# Tuning a nanobody against a bacterial HEPN domain protein

The target, a bacterial HEPN domain-containing protein: MRAEAERWFRFAEEDLRVAALVFEEQIYTQTCFHAQQAVEKILKGLLVYQERLPPKTHALLYLWEQLSPNPLSDFKEEISLLNLFYAPTRYPDALPGSLPDGYPSKDIAEKALQWATAIYQRAQEYIKRSAIE

The starting binder, a nanobody: QVQLVESGGGLVRTGGSLRLSCAASGSGANLFIVKWYRQAPGLQREWIATIYTRSPPDYASSVEGRFTGSRENEETVYLYLNNLEPEDTAVYYCEVLNRRDLRIYWGQGTQVTVSS

Computed backbone of the complex, before any changes:
Amino acid sequence: MRAEAERWFRFAEEDLRVAALVFEEQIYTQTCFHAQQAVEKILKGLLVYQERLPPKTHALLYLWEQLSPNPLSDFKEEISLLNLFYAPTRYPDALPGSLPDGYPSKDIAEKALQWATAIYQRAQEYIKRSAIE
Amino acid sequence: QVQLVESGGGLVRTGGSLRLSCAASGSGANLFIVKWYRQAPGLQREWIATIYTRSPPDYASSVEGRFTGSRENEETVYLYLNNLEPEDTAVYYCEVLNRRDLRIYWGQGTQVTVSS
């Protein structure tokens, strides 16, 4: 249970490290991809920590809704947008209203990286505080 | 543990210049993405600049052409404030994504006051 949640968080951290590296190399599609993957793993790790079976889905908002208590309650908009950024990086014919040519800008990639990092930090703070209590 | 300290604020006349510093101390400091914000009394915090490692900085339109960000090294970033106006009066903060621990840190802020 604790070890299983820690494995999810460790893999999420790896995705964040990759996202940072490829952002520096200006590969913004991979930045957004790995930022979204990190958040998916964070959400699944939190669900496992709360003794729940995480759904097998890429739908971040669905995972987020399952958290009770929800330490990420103020990240709803960011989590929704991360999923939108993810679709173009997997499918060249991404949904209408996505990026103009299926490639995220530096601005979009930087937001994805920052939001994923903030979510990771919040999840770690939640785990640490809950372990003390 | 990384700690951030902003410095370089002060009182300056309209048209003057200041250099703000965002400096990290403690083991493991490695400033990856540095964002500058400011907050005037009674207003919400406003983003003004982002400084990267390998890309040119980005600036808010309100400060573009007057403010210049630069990286001194892995532990220190500067923000040069030129042609200051009374509207630039605010507390200036840096927010840092630190590469080594993948954590976000804030400094305490430094006061900039621009007099007529």

The site is mostly helical. One stretch of the target presents Leu16, Arg17, Ala20, Phe23, Glu24 and Glu25, and another runs from Lys106 through Glu110 and Thr117 to Gln121 and beyond. All three of the binder's CDR loops make contact. Residues are numbered sequentially, not by an antibody scheme.

Every structure and binding outcome here is computed, not measured. Each round modifies the reference, meaning the best design so far, and only an improvement replaces it.

## Round 1: I33A/L102F/I104E

Is I33A/L102F/I104E a gain, a loss or neutral for binding?

Result: A large predicted loss, with no reliable pose. In the reference, Ile33 (CDR1) rests on the target's Phe23, while in CDR3 Leu102 meets its Leu16 and Arg17, and Ile104 its Thr117 and Ala118. Trimming one hydrophobic contact and putting charge into another could both be costly, but the substitutions cannot be judged separately.

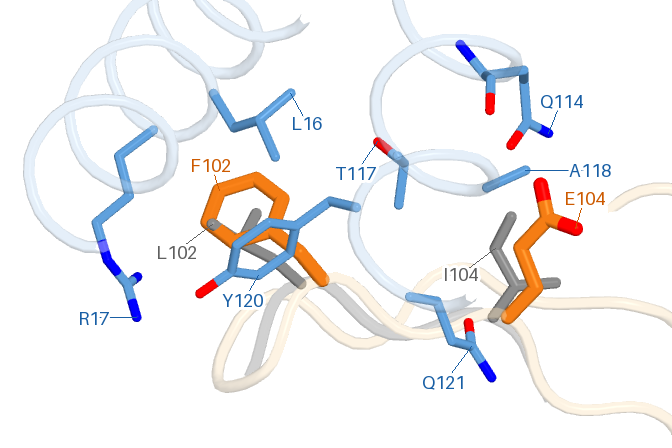
L102F and I104E overlaid on the reference pose near Leu16, Arg17, Thr117 and Ala118, with old side chains gray, new ones orange and target residues blue. In every panel, a dashed line is a polar contact in that particular model; the description keeps to bonds found in a majority of the models.

## Round 2: Y52F

Does the Y52F variant bind more tightly than the reference?

Result: No, predicted binding is weaker. Phe52 in CDR2 keeps tyrosine's packing against the target's Phe23, Lys106 and Glu110. The missing hydroxyl may matter beside those charged residues, and the binder's Asp58 now also lies near a like charge, the target's Asp107.

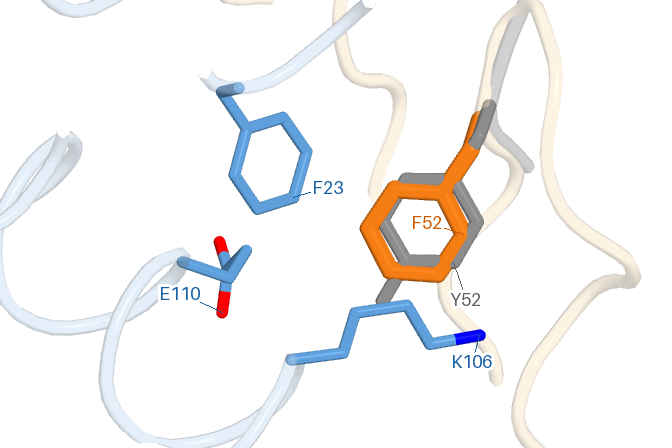
Y52F beside the target's Phe23, Lys106 and Glu110.

## Round 3: Y52Q

Should Y52Q be avoided?

Result: Yes, predicted binding drops sharply, and no dependable pose emerges. Glutamine can hydrogen-bond but has no ring to lay against the target's Phe23, so polarity alone seems insufficient.

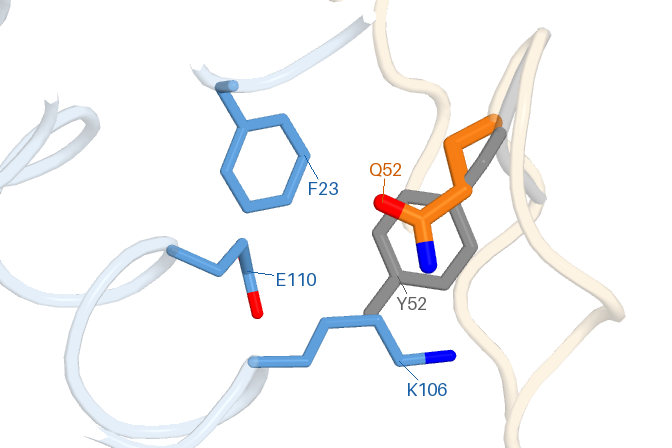
Y52Q overlaid on the reference pose near Phe23, Lys106 and Glu110.

## Round 4: Y52W/I104F

Is Y52W/I104F a gain, a loss or neutral?

Result: A large predicted loss, without a trustworthy pose. Both side chains grow, one by the target's Phe23 and the other by its Thr117 and Ala118. Crowding at either spot is plausible.

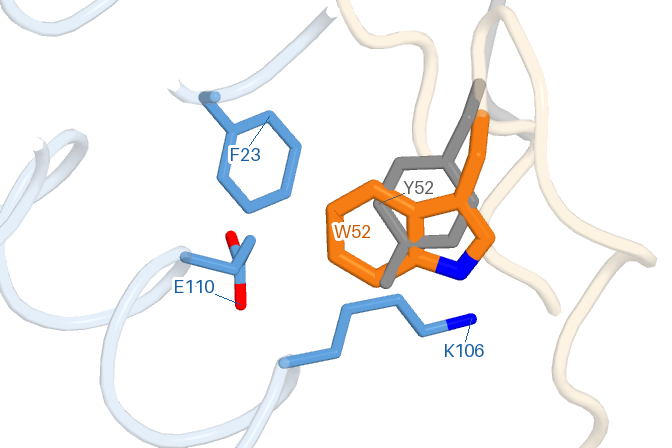
Y52W beside the target's Phe23, Lys106 and Glu110.

## Round 5: L102Y

Does L102Y tighten binding?

Result: Yes, it is predicted to, and it becomes the reference. Tyr102 retains leucine's contacts with the target's Leu16 and Arg17 and also reaches Glu13 and Tyr120. A ring with a polar tip plausibly suits this partly charged patch, outweighing a lost hydrogen bond between the binder's Arg100 backbone and Arg17.

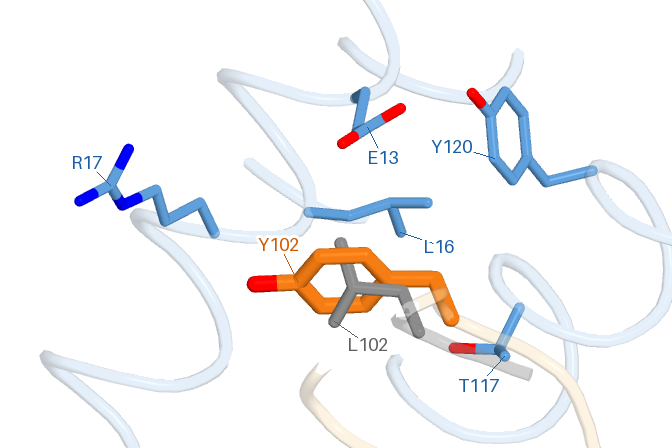
L102Y among the target's Glu13, Leu16, Arg17 and Tyr120.

## Round 6: F32L

Should F32L be avoided?

Result: In this reference, yes: predicted binding falls steeply. Phe32 in CDR1 spans the target's Ala20, Phe23, Glu24 and Leu113. The smaller leucine keeps only Ala20 and Glu24, and new hydrogen bonds from CDR2 apparently do not make up for the lost packing.

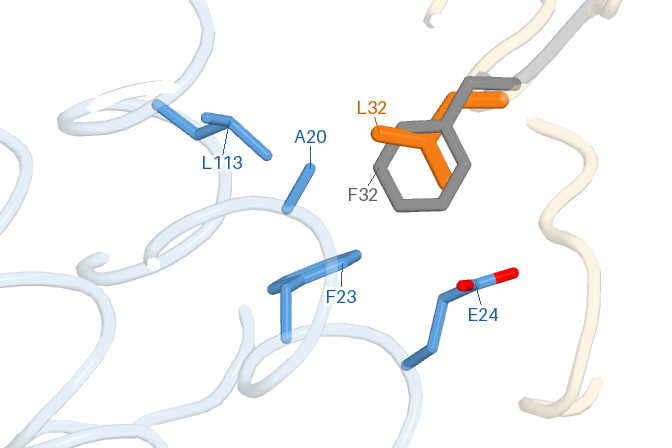
F32L near the target's Ala20, Phe23, Glu24 and Leu113.

## Round 7: R54S/R99A/R103E

Is R54S/R99A/R103E a gain, a loss or neutral?

Result: A large predicted loss, leaving the pose uncertain. The binder's Arg54, Arg99 and Arg103 form salt bridges with the target's Glu25, Glu24 and Glu125, respectively. Removing these charges and reversing the last probably spoils the match to an acidic surface, though each one's share is unknown.

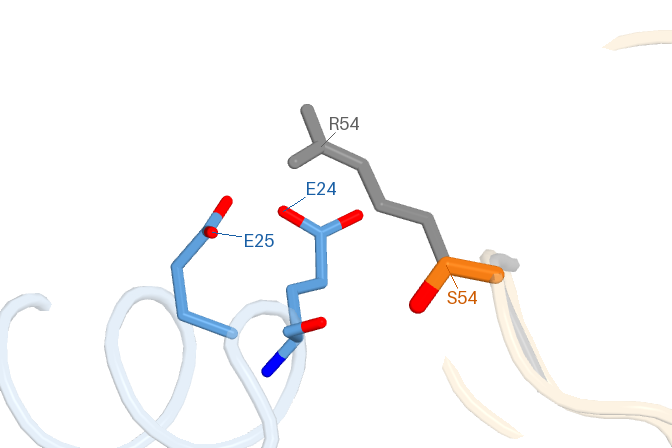
R54S overlaid on the reference pose near Glu24 and Glu25.

## Round 8: F32A/K35Y/T53Y

Does F32A/K35Y/T53Y bind more tightly than the reference?

Result: No, it is predicted to be far weaker and has no convincing pose. The variant gives up Phe32's ring, Lys35's salt bridge to the target's Glu110, and the threonine that hydrogen-bonds to its Glu24. Any of these could be responsible.

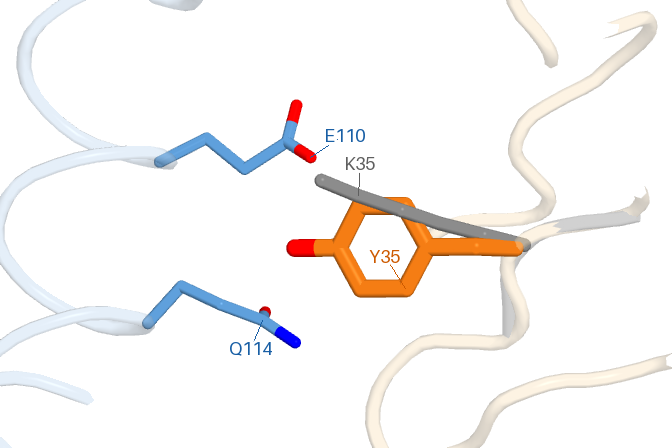
K35Y overlaid on the reference pose near Glu110 and Gln114.

## Round 9: R103N

Should R103N be avoided?

Result: Yes, predicted binding drops. Asn103 in CDR3 still touches the target's Gln121 but loses arginine's salt bridge to Glu125. A short side chain probably cannot reach far enough along this helix.

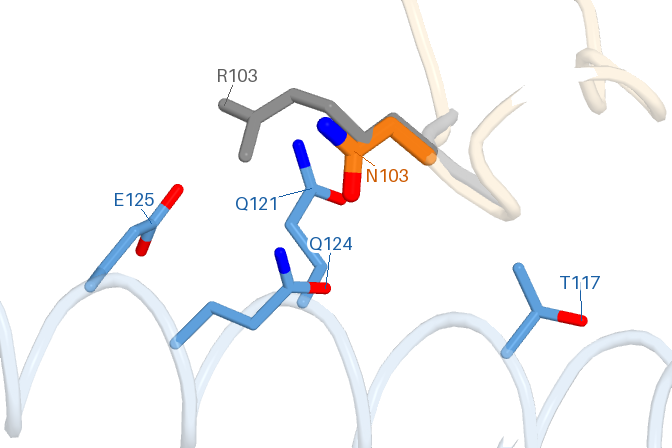
R103N near the target's Gln121, Gln124 and Glu125.

## Round 10: Y52L/S55R/P56G

Is Y52L/S55R/P56G a gain, a loss or neutral?

Result: A large predicted loss, with no settled pose. In the current reference Tyr52 hydrogen-bonds to the target's Glu110, which leucine cannot do. Ser55 and Pro56 only graze the target, but arginine near its Lys106 or a more flexible loop might also hurt.

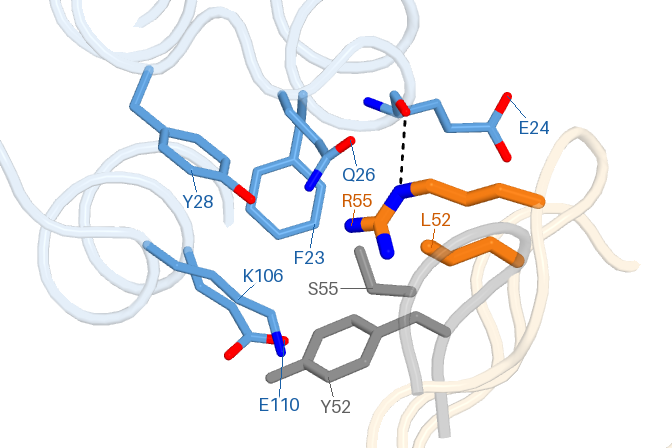
Y52L and S55R near the target's Phe23, Gln26, Lys106 and Glu110.

## Round 11: L31F

Does L31F tighten binding?

Result: Yes, predicted binding improves, and this becomes the reference. Neither leucine nor phenylalanine at this CDR1 position makes lasting contact with the target, so contacts do not explain the gain.

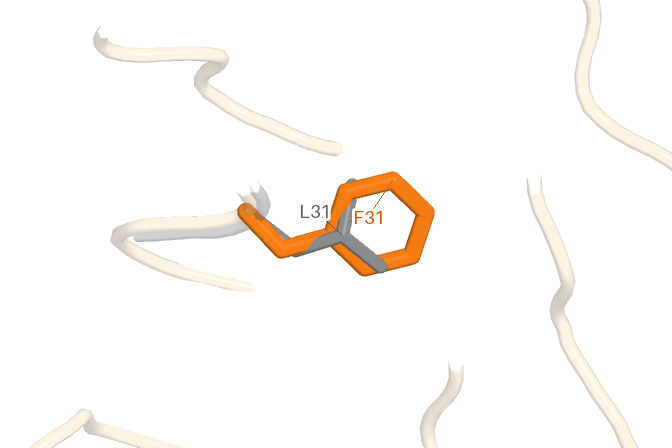
L31F, with no target residue close enough to draw.

## Round 12: R54Y

Should R54Y be avoided?

Result: Yes, predicted binding falls sharply, and the pose becomes unreliable. Arg54 in CDR2 lies against the target's Glu24 and pairs with Glu25. Tyrosine offers bulk without charge, which suggests that this acidic spot needs a positive partner.

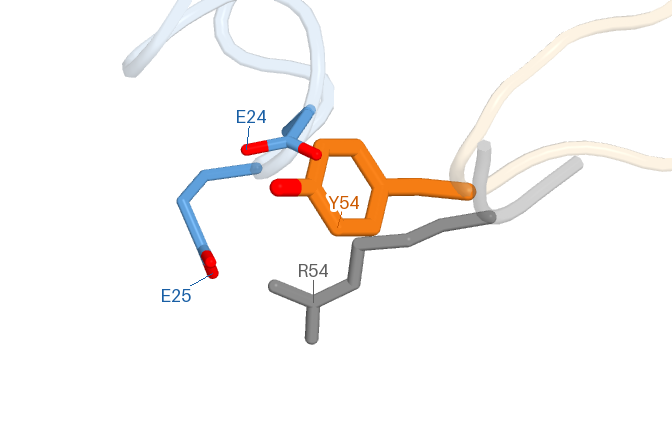
R54Y overlaid on the reference pose near Glu24 and Glu25.

## Round 13: N98D/D101S/Y102I

Is N98D/D101S/Y102I a gain, a loss or neutral?

Result: A predicted gain, and the new reference. Ile102 touches the same target residues as tyrosine, so that patch does not seem to require a ring. Asp98 and Ser101 make no persistent contact, while the binder's Leu97 picks up the target's Leu113. Which of these CDR3 substitutions helps is unclear.

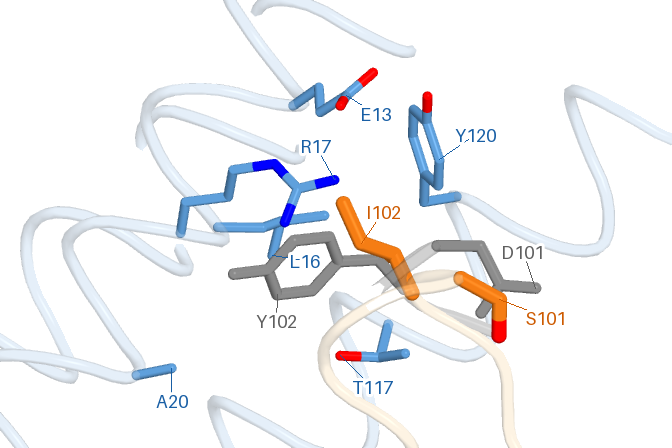
Y102I and D101S near the target's Glu13, Leu16, Arg17 and Tyr120.

## Round 14: L97F/I102F

Does L97F/I102F bind more tightly than the reference?

Result: No, predicted binding is much weaker. Phe102 keeps isoleucine's partners, whereas Phe97 holds the target's Leu113 and Thr117 but loses Gln114. A ring may fit poorly at 97, although neither substitution is tested alone.

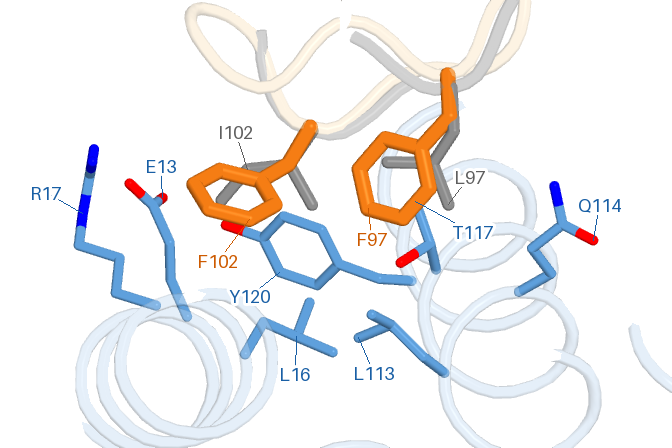
I102F and L97F near the target's Leu16, Leu113, Gln114 and Thr117.

## Round 15: Y52W/L97Y

Should Y52W/L97Y be avoided?

Result: Yes, the predicted drop is large. Trp52 keeps its packing but loses the hydrogen bond to the target's Glu110, and the binder's Asp58 again nears the target's Asp107. Tyr97 gains a hydrogen bond to Thr117 but, like Phe97, loses Gln114. Either larger residue may disturb the fit.

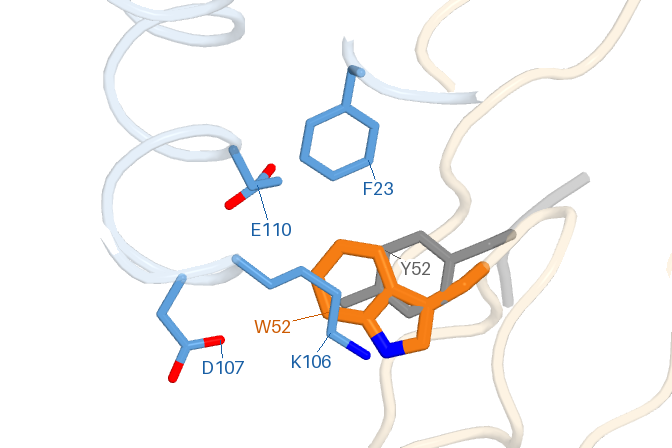
Y52W near the target's Phe23, Lys106, Asp107 and Glu110.

## Round 16: F32L/R103W

Is F32L/R103W a gain, a loss or neutral?

Result: A predicted gain, and it is kept. Trp103 trades the salt bridge for broad packing on the target's Tyr120, Gln121, Gln124 and Glu125. Leu32 loses Glu24 and Leu113 but, unlike in round 6, stays on Phe23, and the binder's Arg54 adds a salt bridge to Glu24. Tryptophan may drive the gain, but the reference has changed since F32L was tried alone, so the credit cannot be assigned.

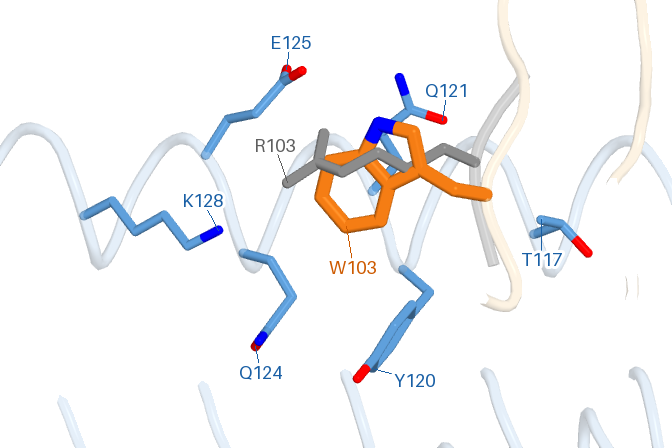
R103W beside the target's Tyr120, Gln121, Gln124 and Glu125.

## What the predictions favor

The best design comes from round 16: QVQLVESGGGLVRTGGSLRLSCAASGSGANFLIVKWYRQAPGLQREWIATIYTRSPPDYASSVEGRFTGSRENEETVYLYLNNLEPEDTAVYYCEVLDRRSIWIYWGQGTQVTVSS

It carries L31F/F32L/N98D/D101S/L102I/R103W relative to the start and is predicted to bind far better, with a confidently modelled interface.

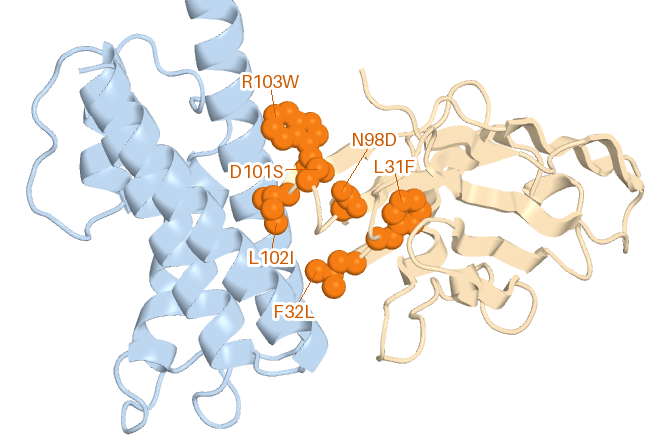
The final complex, with the target pale blue, the binder pale orange and the changed side chains as orange spheres.

The predictions favor hydrophobic packing supported by positive charge. On the binder, Tyr52 supplies both a ring for the target's Phe23 and a hydroxyl for Glu110, and every variant replacing it fares worse. Arg54 suits the target's Glu24 and Glu25. Lys35 and Arg99 also pair with glutamates, though neither is tested alone.

In CDR3, the predictions favor aliphatic Leu97 and Ile104 against the helix around the target's Thr117, tyrosine or isoleucine at 102 reaching Tyr120, and a long or broad side chain at 103 reaching Glu125. In CDR1, Phe31 helps without direct contact, and the best design keeps hydrophobic residues at 32 and 33 against Phe23.

The predictions argue against shortening the binder's residue 103, removing the charge at 54 or making F32L alone. On evidence from combined substitutions only, they also disfavor rings at 97 and a ring or negative charge at 104.